Interviewer: A phenylalanine on a strand stands out among the hydrophobic side chains of this site. The target is the HU family DNA-binding protein from Mycoplasmoides, and the binder is a helical minibinder of 73 residues.

Target: MAVNSKSNKVVASNKKEILSRVSELLATKTKSNHSISQKDINLLLETYFDVLLETLQVEKEVRLFDLGKIKIVATPARTAINPKTKEKIIVKAKNSPKFTFSKKIKELVNDKTSD

Starting binder: SDEVKEEIAEVLQAMEKATDSENAEEELEKLLERLEKIAEKAEGNEGLQAMIITILLEIYFVYRVFRVFNENS

Predicted complex (target, then binder):
Amino acid sequence: MAVNSKSNKVVASNKKEILSRVSELLATKTKSNHSISQKDINLLLETYFDVLLETLQVEKEVRLFDLGKIKIVATPARTAINPKTKEKIIVKAKNSPKFTFSKKIKELVNDKTSD
Amino acid sequence: SDEVKEEIAEVLQAMEKATDSENAEEELEKLLERLEKIAEKAEGNEGLQAMIITILLEIYFVYRVFRVFNENS
Repeated sequence: MAVNSKSNKVVASNKKEILSRVSELLATKTKSNHSISQKDINLLLETYFDVLLETLQVEKEVRLFDLGKIKIVATPARTAINPKTKEKIIVKAKNSPKFTFSKKIKELVNDKTSD
Repeated sequence: SDEVKEEIAEVLQAMEKATDSENAEEELEKLLERLEKIAEKAEGNEGLQAMIITILLEIYFVYRVFRVFNENS
């Protein structure tokens, strides 16, 4: 059992829902129906995620099909003021993901709000 | 049907704000839960289901990435 069981439960619940819905949709798309198990779908999705994460780490950017892209943005080390103690602290450099929508999705969302 | 499409648009609009938040992981979790509920409303509509599943999967991958970076911070 993981130390942070609440967070792991949420991740597992979302994955199960996705697997179920992907499996159902796939069945309707494959008329000849070599039934693809949820275990195989999970392996495919996890393998795809591994490739995404590796690409992101190597290239610092990765596209998520038509939805958008994720970039890694480096924030350099800096000095800041601790708001509680009012003391100067050093904030370590870190890498953070940033997501932006594709042009297609931005247009789709705005297309629903006509003037 | 138009209600479901509007709810999807609201999720997409909220996603942009969520990924810029200090609490991006938690905000994305809420959007995933919201999409799962929207998918229940679209049951029986194959085209709408495919759209929701695509968005759900893609947001799930974004969530997984933010979670990895949050765990490593």

What kind of evidence do we have?

Designer: Both the structures and the effects on binding are computed, with nothing measured. Each candidate carries mutations in the binder and is compared with the baseline, the best design so far.

Interviewer: What does V65->I in helix 3 do?

Designer: Predicted affinity stays about level, so the baseline stands. Isoleucine meets target F49, L56 and I70 just as valine does, and binder F69 also reaches target L56. This hydrophobic patch seems to accept the extra carbon without rewarding it.

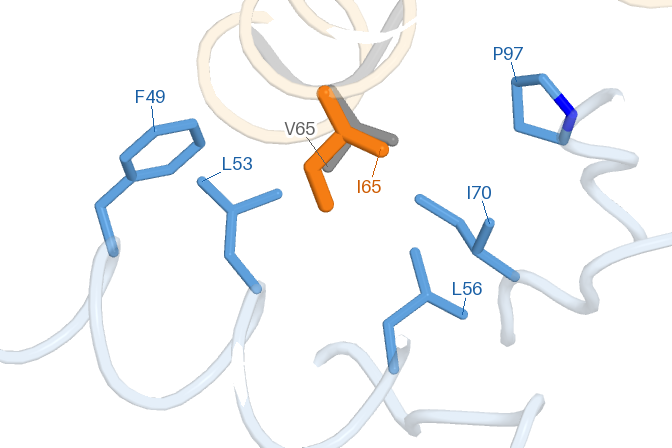
V65->I, with the old side chain gray, the new one orange, and target F49, L56 and I70 among the blue residues. The close-ups each come from a single predicted structure, whose polar contacts are dashed; the description keeps to bonds found in a majority of the models.

Interviewer: And K5->I in helix 1, with L57->G and Y60->F in helix 3?

Designer: That candidate is predicted to bind worse. L57 rests against target I18 and L45, whereas glycine only grazes I18 and may loosen the helix. F60 keeps target K15 and I18, trading N14 for V11, and position 5 makes no lasting contact. Losing the leucine is a plausible cause, though it isn't isolated.

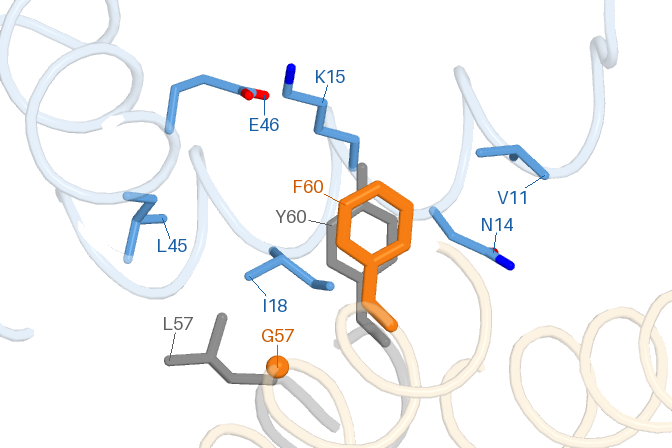
Y60->F and L57->G beside target V11, N14, K15, I18 and L45.

Interviewer: How about A39->D in helix 2 with F69->L near the end of helix 3?

Designer: Predicted affinity falls. D39 turns simple packing against target R21 into a salt bridge, but lies near the negative target E17. F69 spans target I72, N95 and P97, while the smaller leucine retains only P97. Either change could contribute.

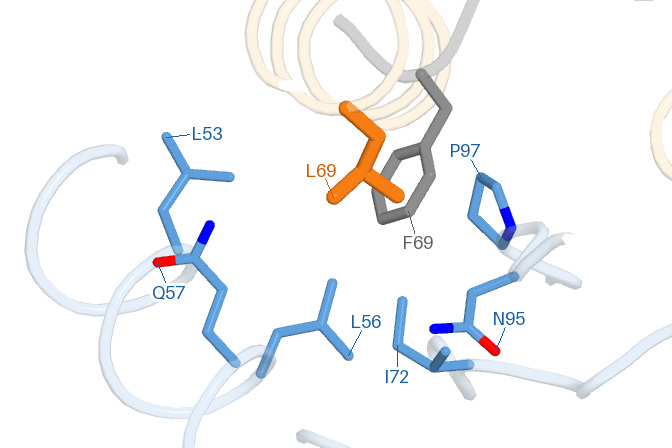
F69->L beside target I72, N95 and P97.

Interviewer: What happens with E40->D, E46->Q and F61->Y?

Designer: Predicted binding is essentially unchanged. In helix 3, Y61 keeps the ring's contacts with target Y48, F49 and L52 and adds a hydrogen bond to the target's L45 backbone, while binder Q46 just brushes the surface. In helix 2, D40 gains a salt bridge to target R21 but approaches target E17. The cost of shedding water may offset the new polar bonds.

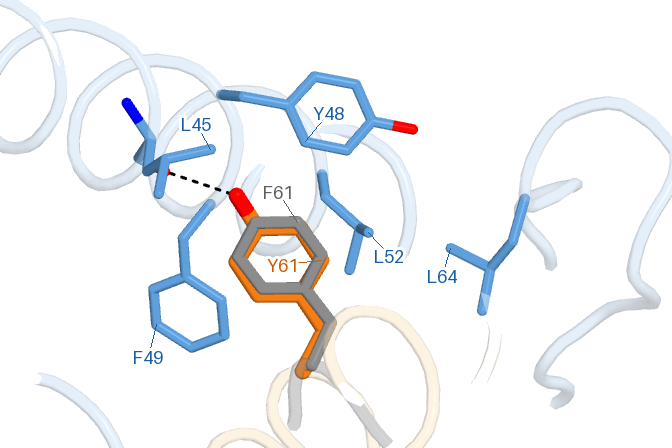
F61->Y among target L45, Y48, F49 and L52.

Interviewer: And E16->V in helix 1, paired with F69->L?

Designer: It is a poorer predicted binder. Valine touches target F101 as the glutamate does, while L69 again gives up target I72 and N95. The repetition suggests that the ring's reach matters.

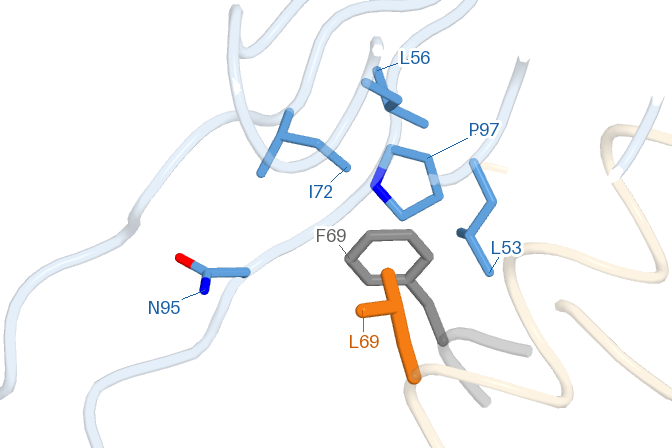
F69->L with target L53, L56, I72, N95 and P97.

Interviewer: What about K5->S with F69->R?

Designer: Predicted affinity falls sharply. The binder can't be placed reliably, so there are no new contacts to interpret. Since K5 has no stable target contact, the likelier cause is putting a charge where F69 meets a largely nonpolar surface.

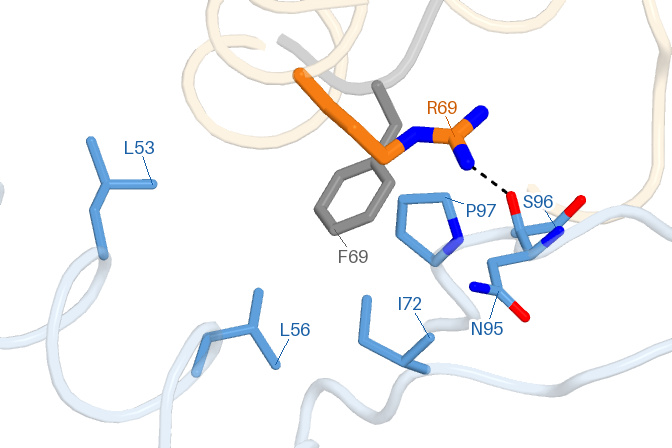
F69->R near target I72, N95 and P97.

Interviewer: How do E58->S, R64->A and V65->M fare, all in helix 3?

Designer: Together they are predicted to weaken binding. Serine loses the glutamate's packing against target F65 and L67, and alanine loses the arginine's salt bridge to target E46. M65 adds target L52 to its neighbours, but the whole binder shifts, making the effects hard to separate.

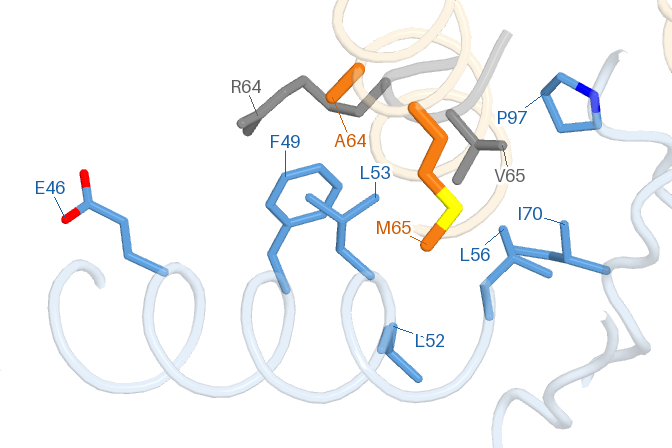
V65->M and R64->A beside target E46, F49, L52, L56 and I70.

Interviewer: And Y60->H with F66->R, in the same helix?

Designer: This candidate is predicted to bind far worse, and no dependable arrangement emerges. In the baseline, Y60 lies along target N14, K15 and I18, and F66 covers target P97. More polar replacements may suit those surfaces poorly, though neither can be singled out.

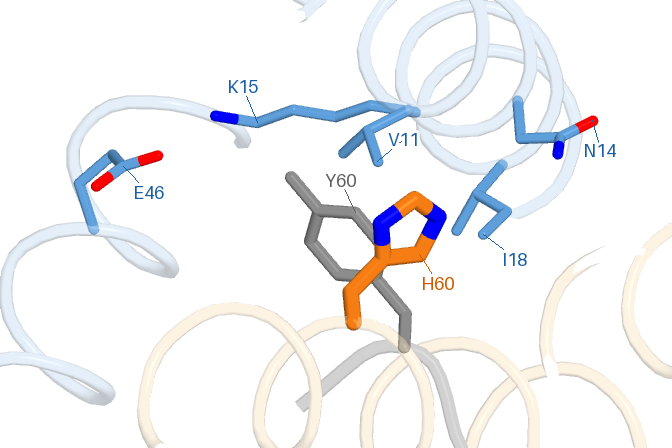
Y60->H near target N14, K15 and I18.

Interviewer: What comes of E16->W, Q49->S and F69->L?

Designer: Predicted affinity drops, and the binder's placement is uncertain. The original residues supply packing against target F101, a hydrogen bond to target R21, and the ring beside target I72. F69->L recurs here, but its partners could also matter.

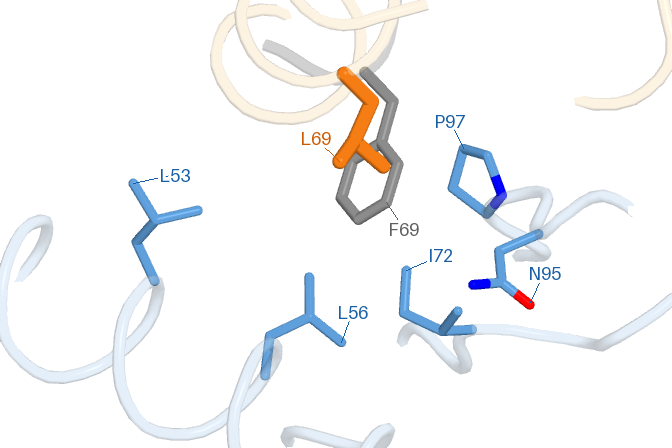
F69->L near target L56, I72, N95 and P97.

Interviewer: What does E16->Q do alone?

Designer: Predicted affinity rises, making this the new baseline. Glutamine stays against target F101 and adds a hydrogen bond to the backbone of target F99, the strand phenylalanine. Binder M15 also reaches target L67. An amide can donate a hydrogen bond where a carboxylate cannot, which may explain the gain.

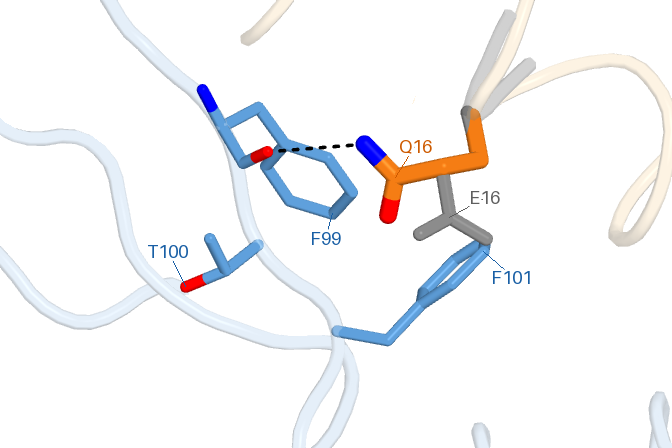
E16->Q beside target F99, T100 and F101.

Interviewer: How about A9->I, V68->Y and E71->K?

Designer: They are predicted to strengthen binding, and all are carried forward. In helix 1, A9 hardly reaches target V109, whereas isoleucine settles against target L108 and K112. In helix 3, Y68 gives up target F49, keeps L53 and hydrogen-bonds to Q57. Position 71 has no regular partner either way, so the larger side chains at 9 and 68 are the likelier contributors.

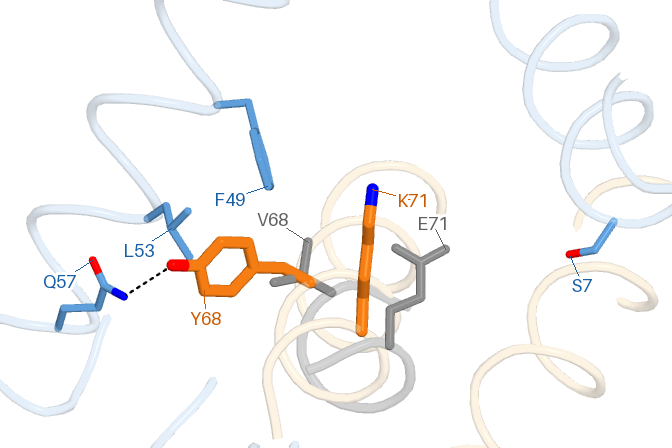
V68->Y and E71->K with target S7, F49, L53 and Q57.

Interviewer: And E33->A with E36->I, in helix 2?

Designer: That is a better predicted binder, and it becomes the baseline. Position 33 stays marginal, and I36 meets target N14 and E17 as the glutamate does. Binder L57 gains target V22, while binder Q49 loses its hydrogen bond to target R21. Removing negative charge near target E17 may help, but the credit can't be divided.

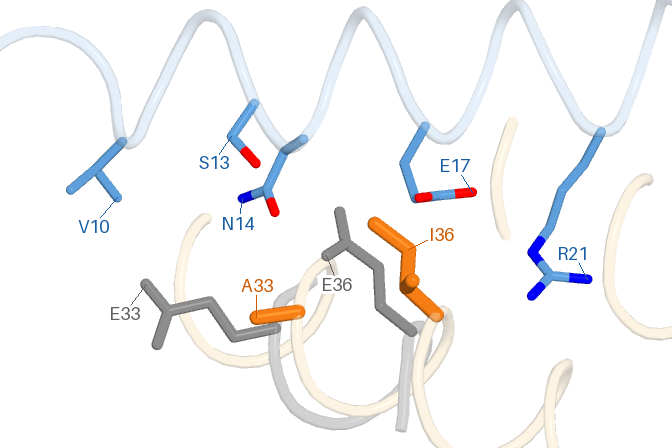
E36->I and E33->A beside target V10, N14, E17 and R21.

Interviewer: What about Q49->S with F61->M?

Designer: Predicted affinity hardly moves. Q49 now only skims target R21, so serine has little to lose. M61 preserves the contacts with target L45, Y48 and F49 and adds L52.

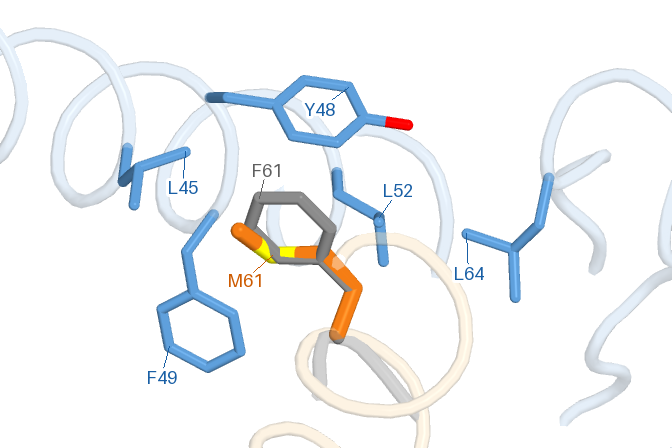
F61->M among target L45, Y48, F49 and L52.

Interviewer: And F61->M by itself?

Designer: It is predicted to bind about equally well, so F61 stays. Methionine makes the same contacts as in the previous candidate. With tyrosine also tolerated earlier, this pocket appears to need hydrophobic bulk more than a particular ring.

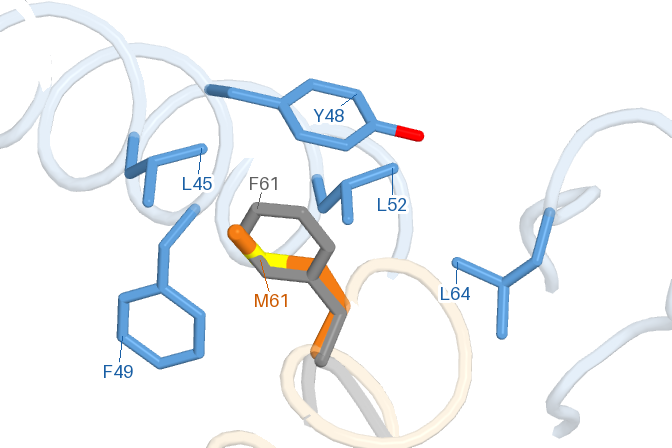
F61->M with target L45, Y48, F49, L52 and L64.

Interviewer: What does the neighbouring V62->R do?

Designer: It is predicted to weaken binding greatly, leaving no trustworthy model of the complex. Valine nestles against target L64 and F99. Arginine is probably too long for that space, and its charge would be costly to bury.

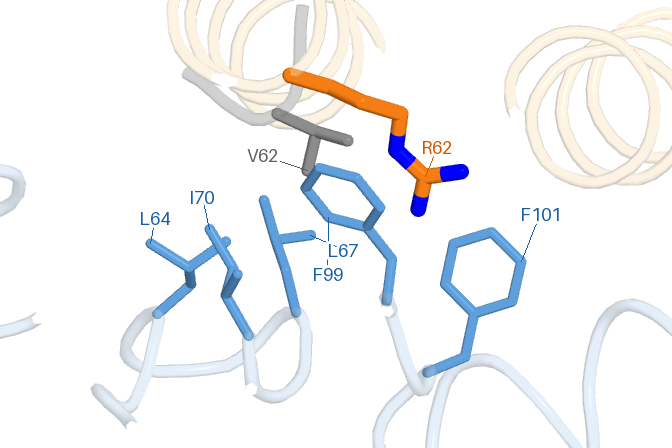
V62->R near target L64, L67, I70, F99 and F101.

Interviewer: And Y68->P?

Designer: Predicted affinity falls steeply. Proline loses both the packing against target L53 and the hydrogen bond to target Q57, and binder F61 moves off target L45 and Y48. Since the small valine serves here in earlier baselines, proline probably does extra harm by distorting helix 3.

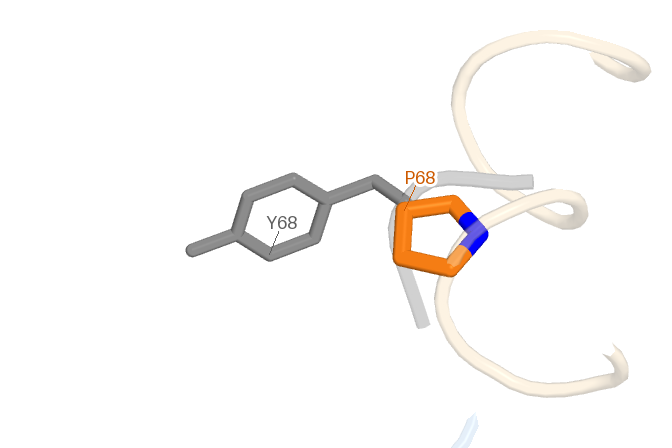
Y68->P, with the old binder laid onto the new pose and no target residue close enough to draw.

Interviewer: How about A39->L with E43->R, in the loop after helix 2?

Designer: Predicted binding is much the same. Leucine touches target R21 as alanine does. R43 forms a salt bridge with target E24 but sits near the positive R21, so attraction and repulsion may cancel. New polar bonds from binder E40 and Q49 to target R21 bring no evident benefit.

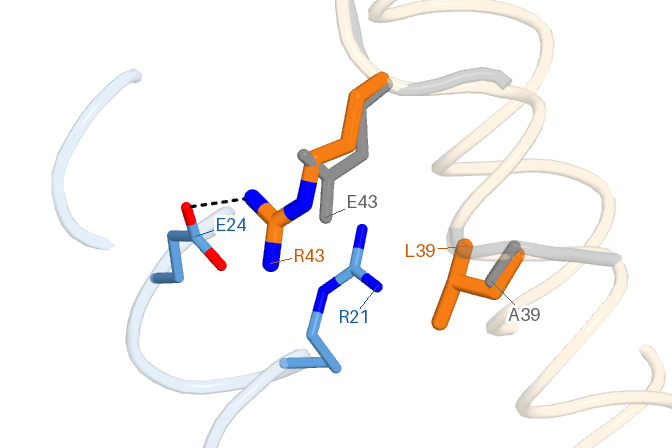
E43->R and A39->L beside target R21 and E24.

Interviewer: What about E40->D on its own?

Designer: Predicted affinity holds steady, and the baseline is kept. Aspartate turns a glancing contact with target R21 into a salt bridge, while binder A39 loses R21 and binder I9 loses target K112. Surface salt bridges often yield little because water competes for both charges.

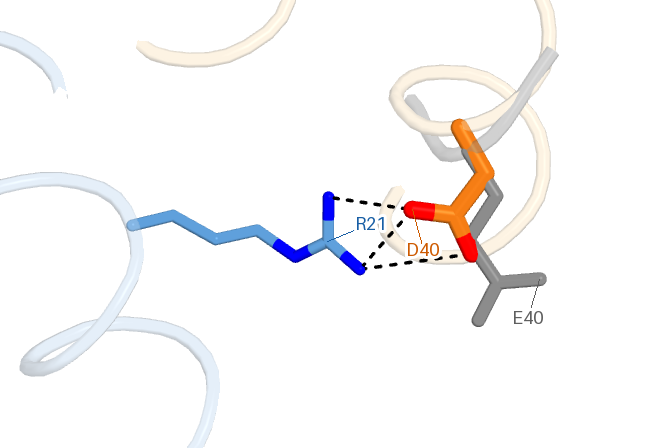
E40->D beside target R21.

Interviewer: And Q13->W in helix 1, with L56->M and Y60->G in helix 3?

Designer: It is a far poorer predicted binder. W13 still touches target V109 but loses glutamine's hydrogen bond to its backbone. Binder M56 keeps target I18, whereas G60 abandons the tyrosine's contacts with target K15 and I18 and may destabilise the helix. Both losses could contribute.

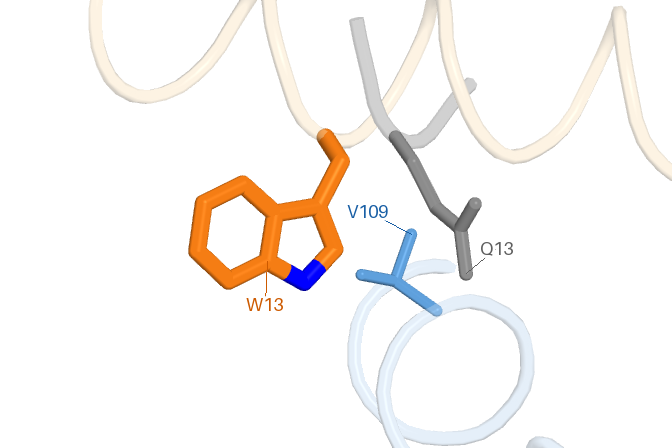
Q13->W beside target V109.

Interviewer: Which design comes out best overall?

Designer: The one carrying A9->I, E16->Q, E33->A, E36->I, V68->Y and E71->K. It is predicted to bind far better than the start, with a confidently modelled interface, although Q16 no longer shows a firm contact there.

Final binder: SDEVKEEIIEVLQAMQKATDSENAEEELEKLLARLIKIAEKAEGNEGLQAMIITILLEIYFVYRVFRYFNKNS

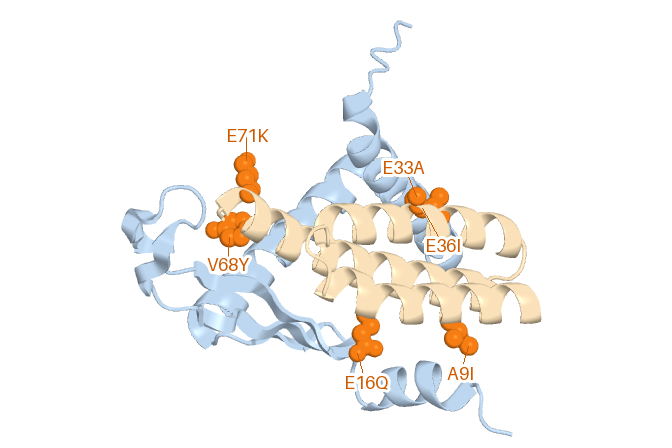
The final complex, with the target pale blue, the binder pale orange and side chains that differ from the start as orange spheres.

Interviewer: So what does this target want from a binder?

Designer: The predictions favor a broad hydrophobic face on helix 3. On the binder, that means leucine at 57, rings at 60, 66 and 69, hydrophobic bulk at 61, and compact nonpolar residues at 62 and 65, flanked by E58 and by R64 pairing with target E46. Around that core, they favor isoleucine at 9, amides at 13 and 16 that can bond to target backbone, tyrosine at 68, and uncharged residues at 33 and 36. Many of these preferences rest on combined mutations.

They argue against arginine at 62, proline at 68 and, less directly, arginine at 66 or 69, leucine at 69, and glycine at 57 or 60. Extra salt bridges around target R21 offer no predicted gain.